# Mutating an antibody Fv against KhpA

A lysine set between two glycines, on a loop joining two helices, marks this site on KhpA, an RNA-binding protein from the Terrabacteria group. The structures here are computed, and every effect on binding comes from a calculation rather than an experiment.

Target: MAINYDVLIKNMVTPLVLHPEDVLVKTLADDGNELAIQVLVHEDDLGRVIGKGGKIASAIRTIVYAGASKEGKHVRIDIDAF

Starting design: VH: EVKLVESGGGLGQPGGSLRLSCATSGFTYGPYDDNWARQPPGKALEWLGFILEVWGVETTEYSASVKGRFTISRDNSQGILYLQMNTLRAEDSATYYCARDDFDDYSYWGQGTSVTVSS VL: DVLMTQTPLSLPVSLGDQASISCRFSQSLPHKYAPIFLEWYLQKSGQSPKLLIYKMSSRASGVPDRFSGSGSGTDFTLKISRVEAEDLGVYYCFQSPQTRFTFGGGTKLEIK

Computed backbone of the complex, before any changes:
């Protein structure tokens, strides 16, 4: 289950970036109902994944939260650079 | 060659409507951030709003000055960005620009189209 | 909304002078992403704006190295080390870390 969200997010982010080999999606915590996920990207790609006004990150969260809500889960996503 | 061309400007009436178009060509990849901005004669640039569509999620946002009156939309099959301007005011008189950001070190702008709203 | 004030409104110079243009926010921009989305544009008479600086300090393609951007907190600066005739026009700072984007009021760089 955590691997499914990790794969989903990685597949969304990888096409956006200049350094796909540096995309890391890591589940930091999973208690069955709540997931904390960290997305790490190359520093040159952070702006691409966040987007102006945060709109790319918001789109990522919208999609992931919709899937998580169907499974009765709440997901938090942090996006950072190495 | 990358190009953005605005059209649809002209004379409007207070309370009326106009629809501006921005034809985009020469772009090959990406989701794109598409924006509208305006510049009244002799005044500063004013950002109006953006549209982004990625993964089937459409996100829009508008400046307070036009929210509720203007709507941004995009026809991806034709490559056309629209600005629907309703409830026009004299203060909406300006040159209107479309702009596309390709994420990094480049921002593409059209040449502008003029809108005049008679008082 | 965070207000953005650009100064000066007019900056008369002689060719070869150093020029400095300031963009100040009414509140500190606390998120770690704020510098990534701070830009400077130049608009020459009768033309559309052109991007000069993105990510606060990175020069856009084709922009000469006499242009530099810097800043932190509430204060951001564009510097031109030696003004040339092609640099004349109106400069705008632009912020987009917040959902509603904003141009500064503009600075007209003009000959004394």
């Amino acid at each position: 289950m955590a691997i499914n969200y990790d794969v989903l997010i990685k597949n969304m982010v990888t096409p956006l970036v200049l350094h796909p080999e540096d995309v890391l999606v890591k589940t930091l915590a999973d208690d069955g109902n709540e997931l904390a996920i960290q997305v790490l990207v190359h520093e040159d790609d952070l702006g691409r994944v966040i987007g102006k006004g945060g709109k790319i990150a918001s789109a990522i969260r919208t999609i992931v939260y919709a899937g998580a809500s169907k499974e009765g889960k709440h997901v938090r996503i942090d996006i950072d650079a190495f | 060659e990358v190009k953005l061309v605005e059209s649809g400007g002209g004379l409007g009436q207070p309370g009326g409507s106009l629809r501006l178009s921005c034809a985009t060509s020469g772009f090959t990849y990406g989701p794109y951030d598409d924006n509208w901005a305006r510049q009244p004669p002799g005044k500063a640039l004013e950002w109006l709003g953006f549209i982004l569509e990625v993964w089937g999620v459409e996100t829009t946002e508008y400046s307070a000055s036009v929210k509720g009156r203007f709507t941004i939309s995009r026809d991806n099959s034709q490559g056309i960005l629209y600005l629907q301007m309703n409830t026009l005011r004299a203060e909406d008189s300006a040159t209107y620009y479309c702009a596309r950001d390709d994420f990094d070190d480049y921002s593409y702008w059209g040449q502008g189209t003029s809108v005049t709203v008679s008082s | 909304d965070v207000l953005m004030t650009q100064t000066p409104l007019s900056l008369p110079v002689s060719l070869g002078d150093q020029a400095s243009i300031s963009c100040r926010f009414s509140q500190s921009l606390p998120h770690k992403y704020a510098p990534i989305f701070l830009e400077w544009y130049l608009q020459k008479s009768g033309q559309s704006p052109k991007l000069l600086i993105y990510k606060m300090s990175s020069r856009a393609s084709g922009v000469p190295d006499r242009f530099s951007g810097s800043g932190s907190g509430t204060d951001f600066t564009l510097k031109i080390s030696r003004v040339e005739a092609e640099d004349l026009g109106v400069y705008y700072c632009f912020q987009s870390p917040q959902t509603r984007f904003t141009f500064g009021g503009g600075t007209k760089l003009e000959i004394k």

Numbering is sequential along each chain. Antibody residues are marked heavy or light, and all others belong to the target. Each mutant is built on, and compared with, the best design so far, called the working design.

## Heavy D33E + heavy D105F + light P97A

Heavy D33 in CDR-H1 forms a salt bridge with K55, heavy D105 in CDR-H3 has no steady contact, and light P97 in CDR-L3 grazes G53. What do these three mutations do together?

Predicted binding is improved, and this becomes the working design. Heavy F105 lies against G47, R48 and K52, heavy E33 shifts to K52, and light A97 still grazes G53. The ring plausibly helps by covering exposed backbone and side-chain carbons, though no mutation is tested alone.

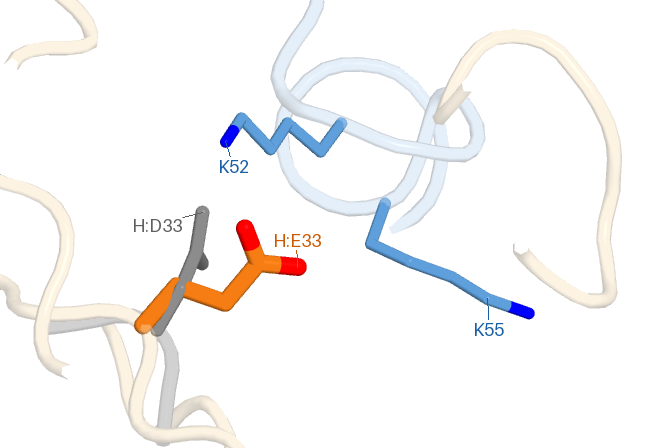
Heavy D33E near K52 and K55, with the old side chain gray, the new one orange and target residues blue. The close-ups each come from a single predicted structure, whose polar contacts are dashed; only those that persist from model to model count as bonds in the text.

## Heavy V57Y + light F101W

Heavy V57 in CDR-H2 rests on helix residues A59 and I63, and light F101 in CDR-L3 on K52 and G53. Is there room for larger side chains?

The mutant is less likely to bind, by the model. Heavy Y57 adds T62, but light W101 loses G53, perhaps because its double ring fits the loop poorly.

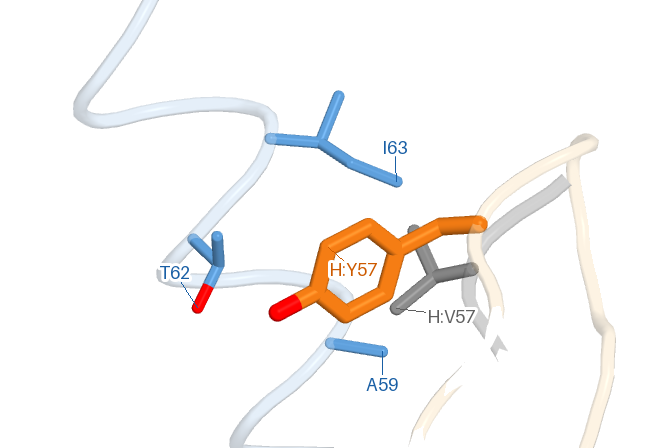
Heavy V57Y beside A59, T62 and I63.

## Heavy F50I + light I36V

Heavy F50 in CDR-H2 presses on K55, and light I36 in CDR-L1 on L46. Does trimming both matter?

Predicted binding is about the same, so the working design stands. Heavy I50 only brushes K55 and light V36 only G47, while heavy V57 picks up T62. Neither original contact seems essential.

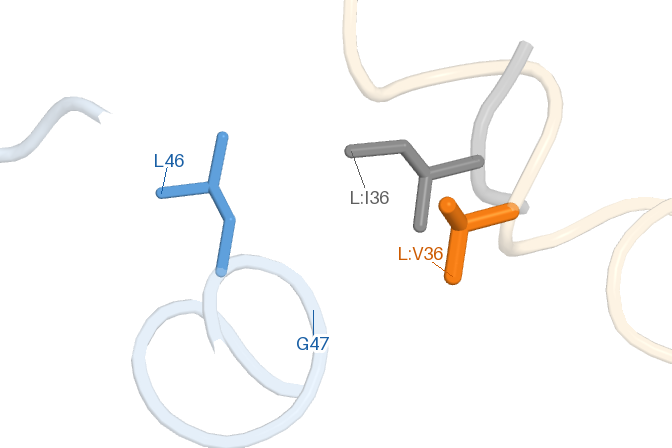
Light I36V near L46 and G47.

## Light I36V + light K55G

Light I36 sits against L46, and light K55 in CDR-L2 just reaches D44. What follows from shortening one and removing the other side chain?

Predicted binding is reduced. Light V36 skims L46 and G47, and light G55 has no lasting contact. Since light I36V was tolerated in the previous pair, suspicion falls on losing a positive charge near the acidic D44.

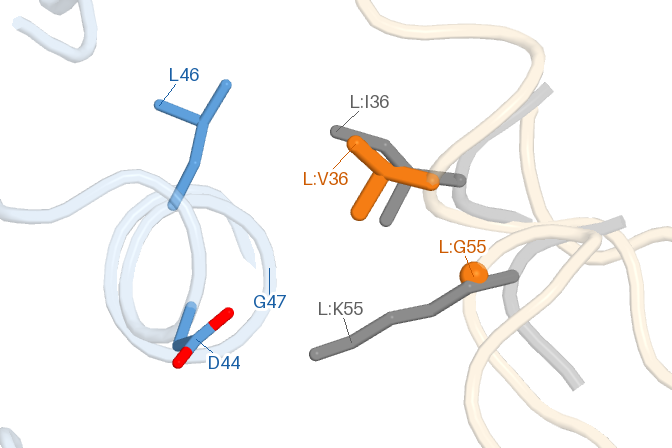
Light I36V and light K55G with D44, L46 and G47.

## Heavy V54D + heavy D104N + light E39D

Heavy V54 in CDR-H2 grazes A59. Heavy D104 in CDR-H3 and light E39 in CDR-L1 form salt bridges with R48 and K52, respectively. How does rearranging the acids turn out?

By the model, binding becomes less likely. Both bridges vanish: heavy N104 is uncharged, and light D39 is apparently too short. Heavy D54 also puts a charge against the nonpolar I56, so there are several possible causes.

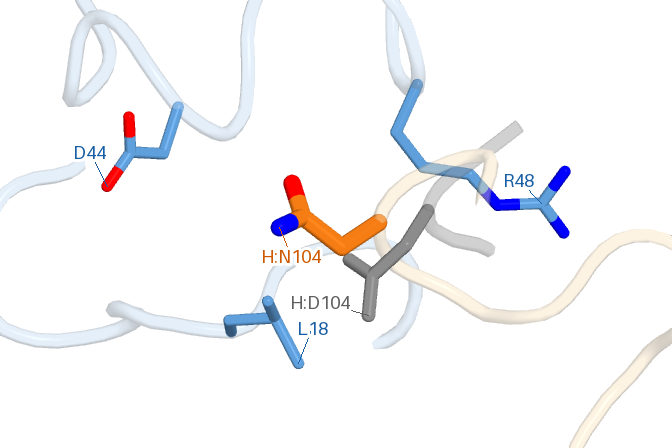
Heavy D104N among L18, D44 and R48.

## Heavy F50Y + heavy F105W

Heavy F50 contacts K55, while heavy F105 covers G47, R48 and K52. Do bigger, more polar rings make a difference?

They leave predicted binding essentially unchanged and are not kept. Heavy Y50 holds K55, heavy W105 keeps G47 and K52 but not R48, and heavy E33 bridges to K55. The small gains and losses may cancel.

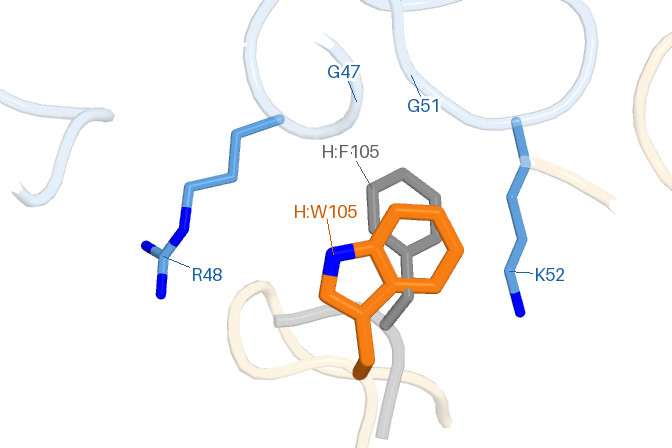
Heavy F105W with G47, R48, G51 and K52.

## Light F37H + light F101Y

Light F37 in CDR-L1 lies over I50, G51 and K52, and light F101 meets K52 and G53. What happens when both rings can form hydrogen bonds?

The model finds this mutant less likely to bind. Light H37 barely reaches G51 and K52, and light Y101 trades its packing for a hydrogen bond to K55. Close nonpolar cover of the loop seems worth more than that bond.

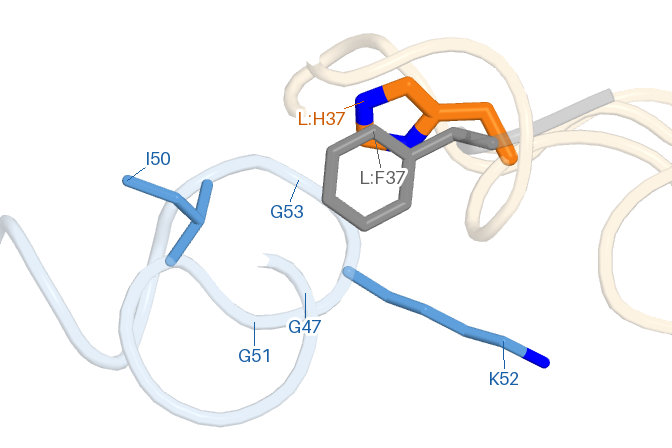
Light F37H beside G47, I50, G51, K52 and G53.

## Heavy Y29P + heavy V57I

Heavy Y29 in CDR-H1 makes no steady contact, and heavy V57 touches A59 and I63. What do a proline and one extra carbon bring?

This pair is more likely to bind, by the model, and joins the working design. Heavy I57 spans A59, T62 and I63, and heavy F103 now meets I56. Isoleucine may fit the helix more snugly, although heavy Y57 reached the same residues in a mutant that fared worse. Heavy P29 touches nothing but could stiffen its loop.

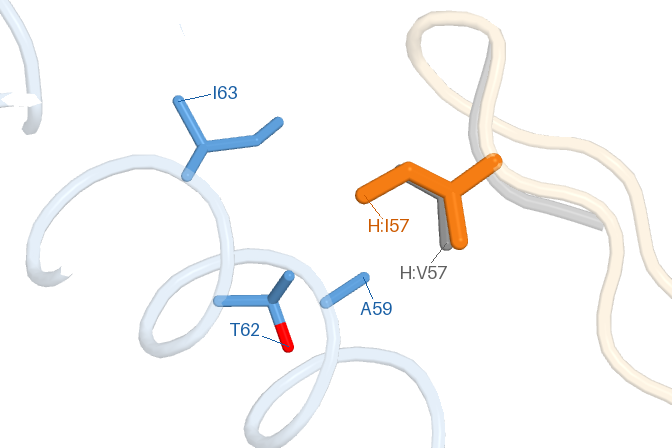
Heavy V57I against A59, T62 and I63.

## Heavy D101Y + heavy F105Y + light F37Y

Heavy D101 in CDR-H3 pairs its charge with K52. Heavy F105 rests on G47, and light F37 on G47, I50, G51 and K52. How do three tyrosines fare here?

Predicted binding is sharply reduced. Heavy Y105 hydrogen-bonds to the backbone of G47 and R48, and light Y37 to that of G51. However, heavy Y101 cannot form a salt bridge, and packing on L46, I50 and I56 is lost in places. The missing charge and added bulk probably outweigh the new bonds, even with heavy E33 now bridging to K52.

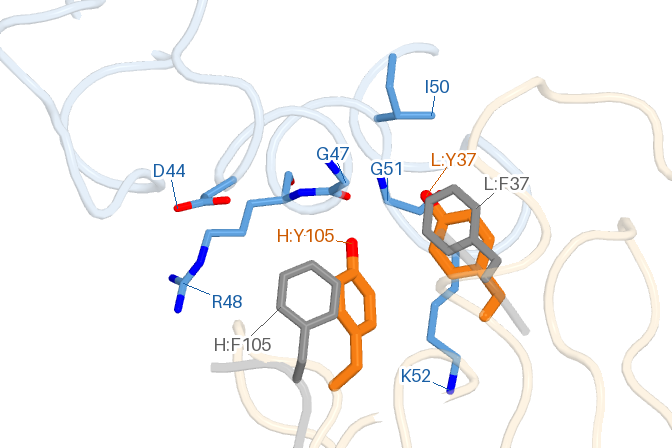
Light F37Y and heavy F105Y with D44, G47, R48, I50, G51 and K52.

## Light E39W + light T99W

Light E39 forms a salt bridge with K52, whereas light T99 in CDR-L3 has no regular partner. What is the effect of tryptophan at both?

The mutant is far less likely to bind, by the model. Light W39 leans on K52 without balancing its charge, and light W99 merely brushes G53. Heavy I57 also leaves A59 and T62, suggesting that the bulk disturbs the wider fit.

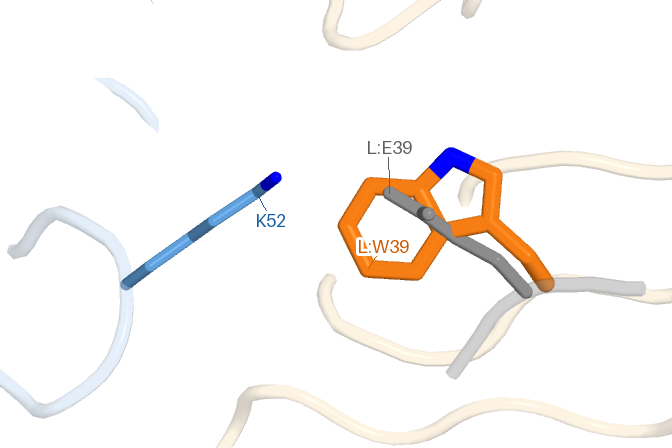
Light E39W next to K52.

## Light Y33L + light Q98Y

Light Y33 in CDR-L1 covers L46 and I50, and light Q98 in CDR-L3 skims G53. Can one position give up a tyrosine while the other gains one?

The exchange reduces predicted binding. Light L33 keeps only L46, light Y98 adds no contact, and light K55 loses a hydrogen bond to the D44 backbone. Leucine may be too small to span the nonpolar patch.

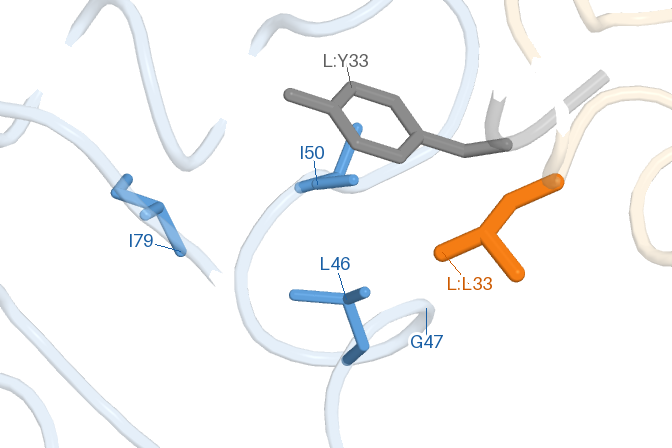
Light Y33L with L46, G47, I50 and I79.

## Light Y33D + light F37A + light Q98Y

Light Y33 and light F37 together cover L46, G47 and I50 through K52, while light Q98 grazes G53. What comes of removing both rings and adding one at the glutamine?

Binding is less likely, by the model. Light A37 loses steady contact, light Y98 still only grazes G53, and light D33 sits near the like-charged D80 on a strand. Lost packing and repulsion probably both contribute.

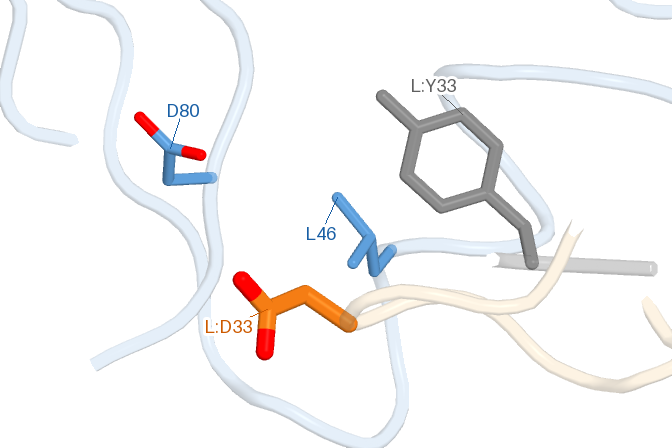
Light Y33D near L46 and D80, with the old binder laid onto the new pose.

## Heavy D101E + light Y33L

Heavy D101 bridges to K52, and light Y33 contacts L46 and I50. How does a longer acid combine with a leucine?

Predicted binding is reduced here too. Heavy E101 preserves the bridge, but light L33 holds only I50. Both mutants with this leucine cover just half the patch, which points toward the missing tyrosine without isolating it.

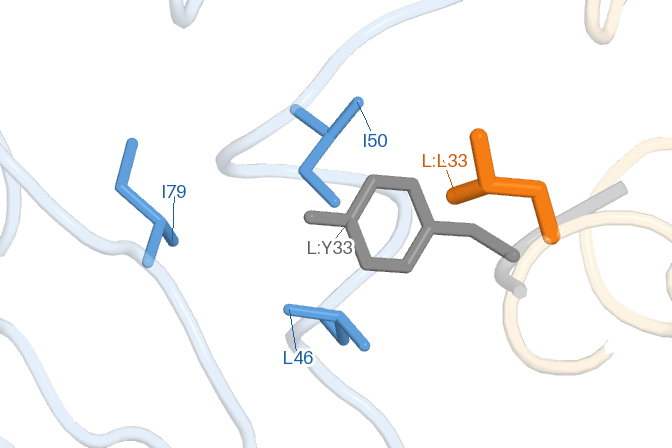
Light Y33L beside L46, I50 and I79.

## Heavy L52F + heavy F103L

Heavy L52 in CDR-H2 touches K55 and I56. Heavy F103 in CDR-H3 touches L16, R48 and I56, and its backbone hydrogen-bonds to R48. What if the two trade side chains?

The swap improves predicted binding and enters the working design. Heavy F52 keeps K55 and I56, while heavy L103 retains only packing on R48. These contacts do not explain the gain, though the ring may fill the space by I56 better from its new position.

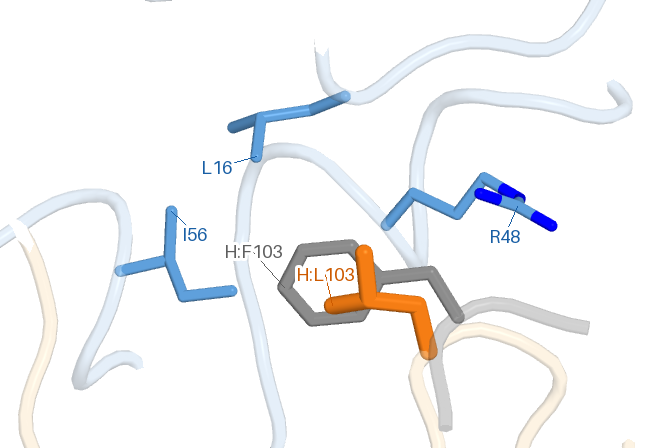
Heavy F103L with L16, R48 and I56.

## Light H31P + light I36L

In CDR-L1, light H31 has no steady contact and light I36 meets L46 and G47. Does reshaping this loop register?

Predicted binding hardly moves, and the working design stays. Light P31 remains out of contact and light L36 keeps L46, so the exact aliphatic shape there seems unimportant.

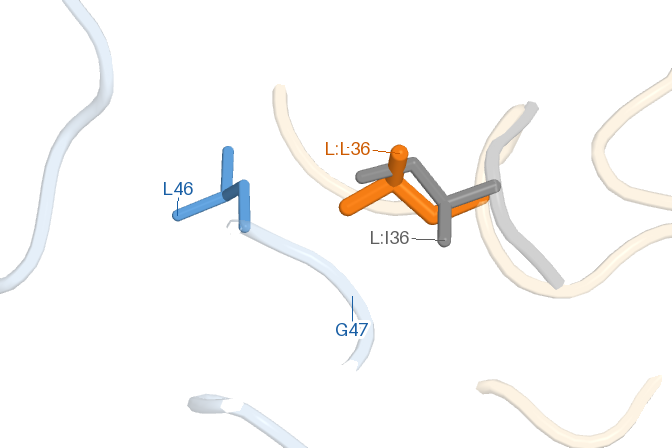
Light I36L near L46 and G47.

## Heavy F105L + light K32R

Heavy F105 lies on G47 and K52, and light K32 in CDR-L1 forms a salt bridge with D80. Do these conservative mutations matter?

The mutant is about as likely to bind, by the model, and is set aside. Heavy L105 and light R32 keep the same partners, suggesting that nonpolar bulk and positive charge suffice at these positions.

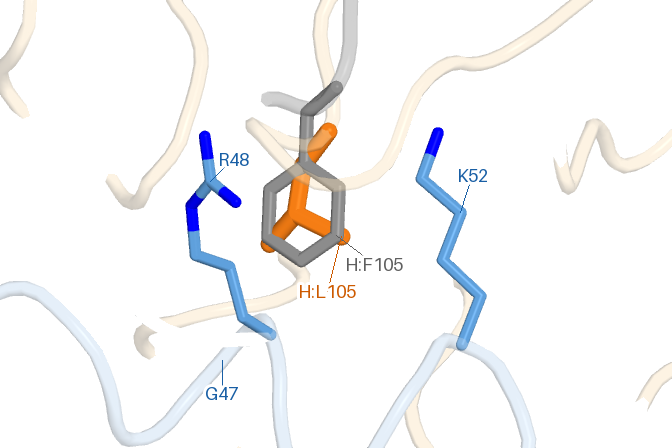
Heavy F105L beside G47, R48 and K52.

## Heavy T59Q + light F101I

Heavy T59 in CDR-H2 just reaches K55, and light F101 rests on K52 and G53. What do glutamine and isoleucine do in their place?

Predicted binding is reduced. Heavy Q59 packs against K55 and hydrogen-bonds to its backbone, but light I101 loses the loop. Every replacement of light F101 gives up G53 in a mutant that fares worse, hinting that phenylalanine fits best, though each has a companion mutation.

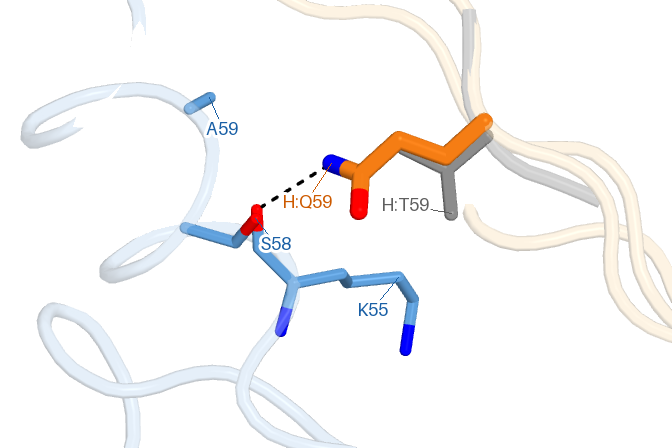
Heavy T59Q with K55, S58 and A59.

## What KhpA wants from a binder

The best design carries heavy Y29P + D33E + L52F + V57I + F103L + D105F and light P97A. By the model, it is far more likely to bind than the start, and its interface is confidently predicted.

Final design: VH: EVKLVESGGGLGQPGGSLRLSCATSGFTPGPYEDNWARQPPGKALEWLGFIFEVWGIETTEYSASVKGRFTISRDNSQGILYLQMNTLRAEDSATYYCARDDLDFYSYWGQGTSVTVSS VL: DVLMTQTPLSLPVSLGDQASISCRFSQSLPHKYAPIFLEWYLQKSGQSPKLLIYKMSSRASGVPDRFSGSGSGTDFTLKISRVEAEDLGVYYCFQSAQTRFTFGGGTKLEIK

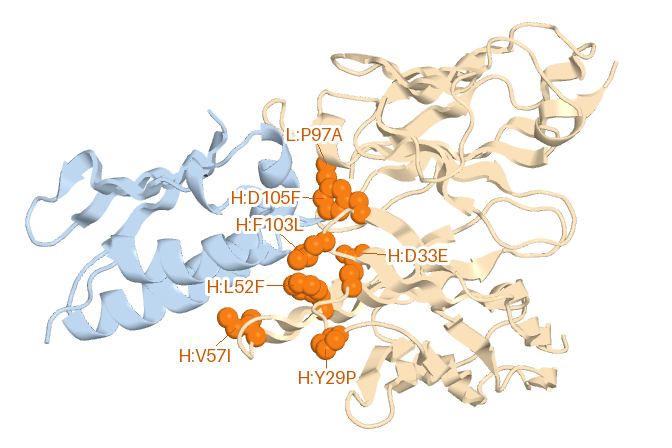
The final complex, with the target pale blue, the binder pale orange and side chains that differ from the start as orange spheres.

The predictions favor surrounding K52 with charge and nonpolar cover. Heavy D101 and light E39 supply the acids, light F37 and light F101 lay rings over the loop, and heavy position 105 takes a sizable nonpolar side chain. The backbone of light S96 hydrogen-bonds to G53.

Nearby, they favor acids at heavy 33 and heavy 104 facing K55 and R48, a base at light 32 facing D80, and lysine at light 55 by D44. The nonpolar helix surface suits heavy F52, heavy I57 and heavy W55, which is never mutated and contacts M12, L16, I56, A59, I60 and I63. Light Y33 is preferred by I50, while heavy 50 and light 36 appear more forgiving.

They disfavor replacing the acids around K52 with bulky rings, shrinking the CDR-L1 aromatics, placing an acid near D80, and trading loop packing for hydrogen bonds.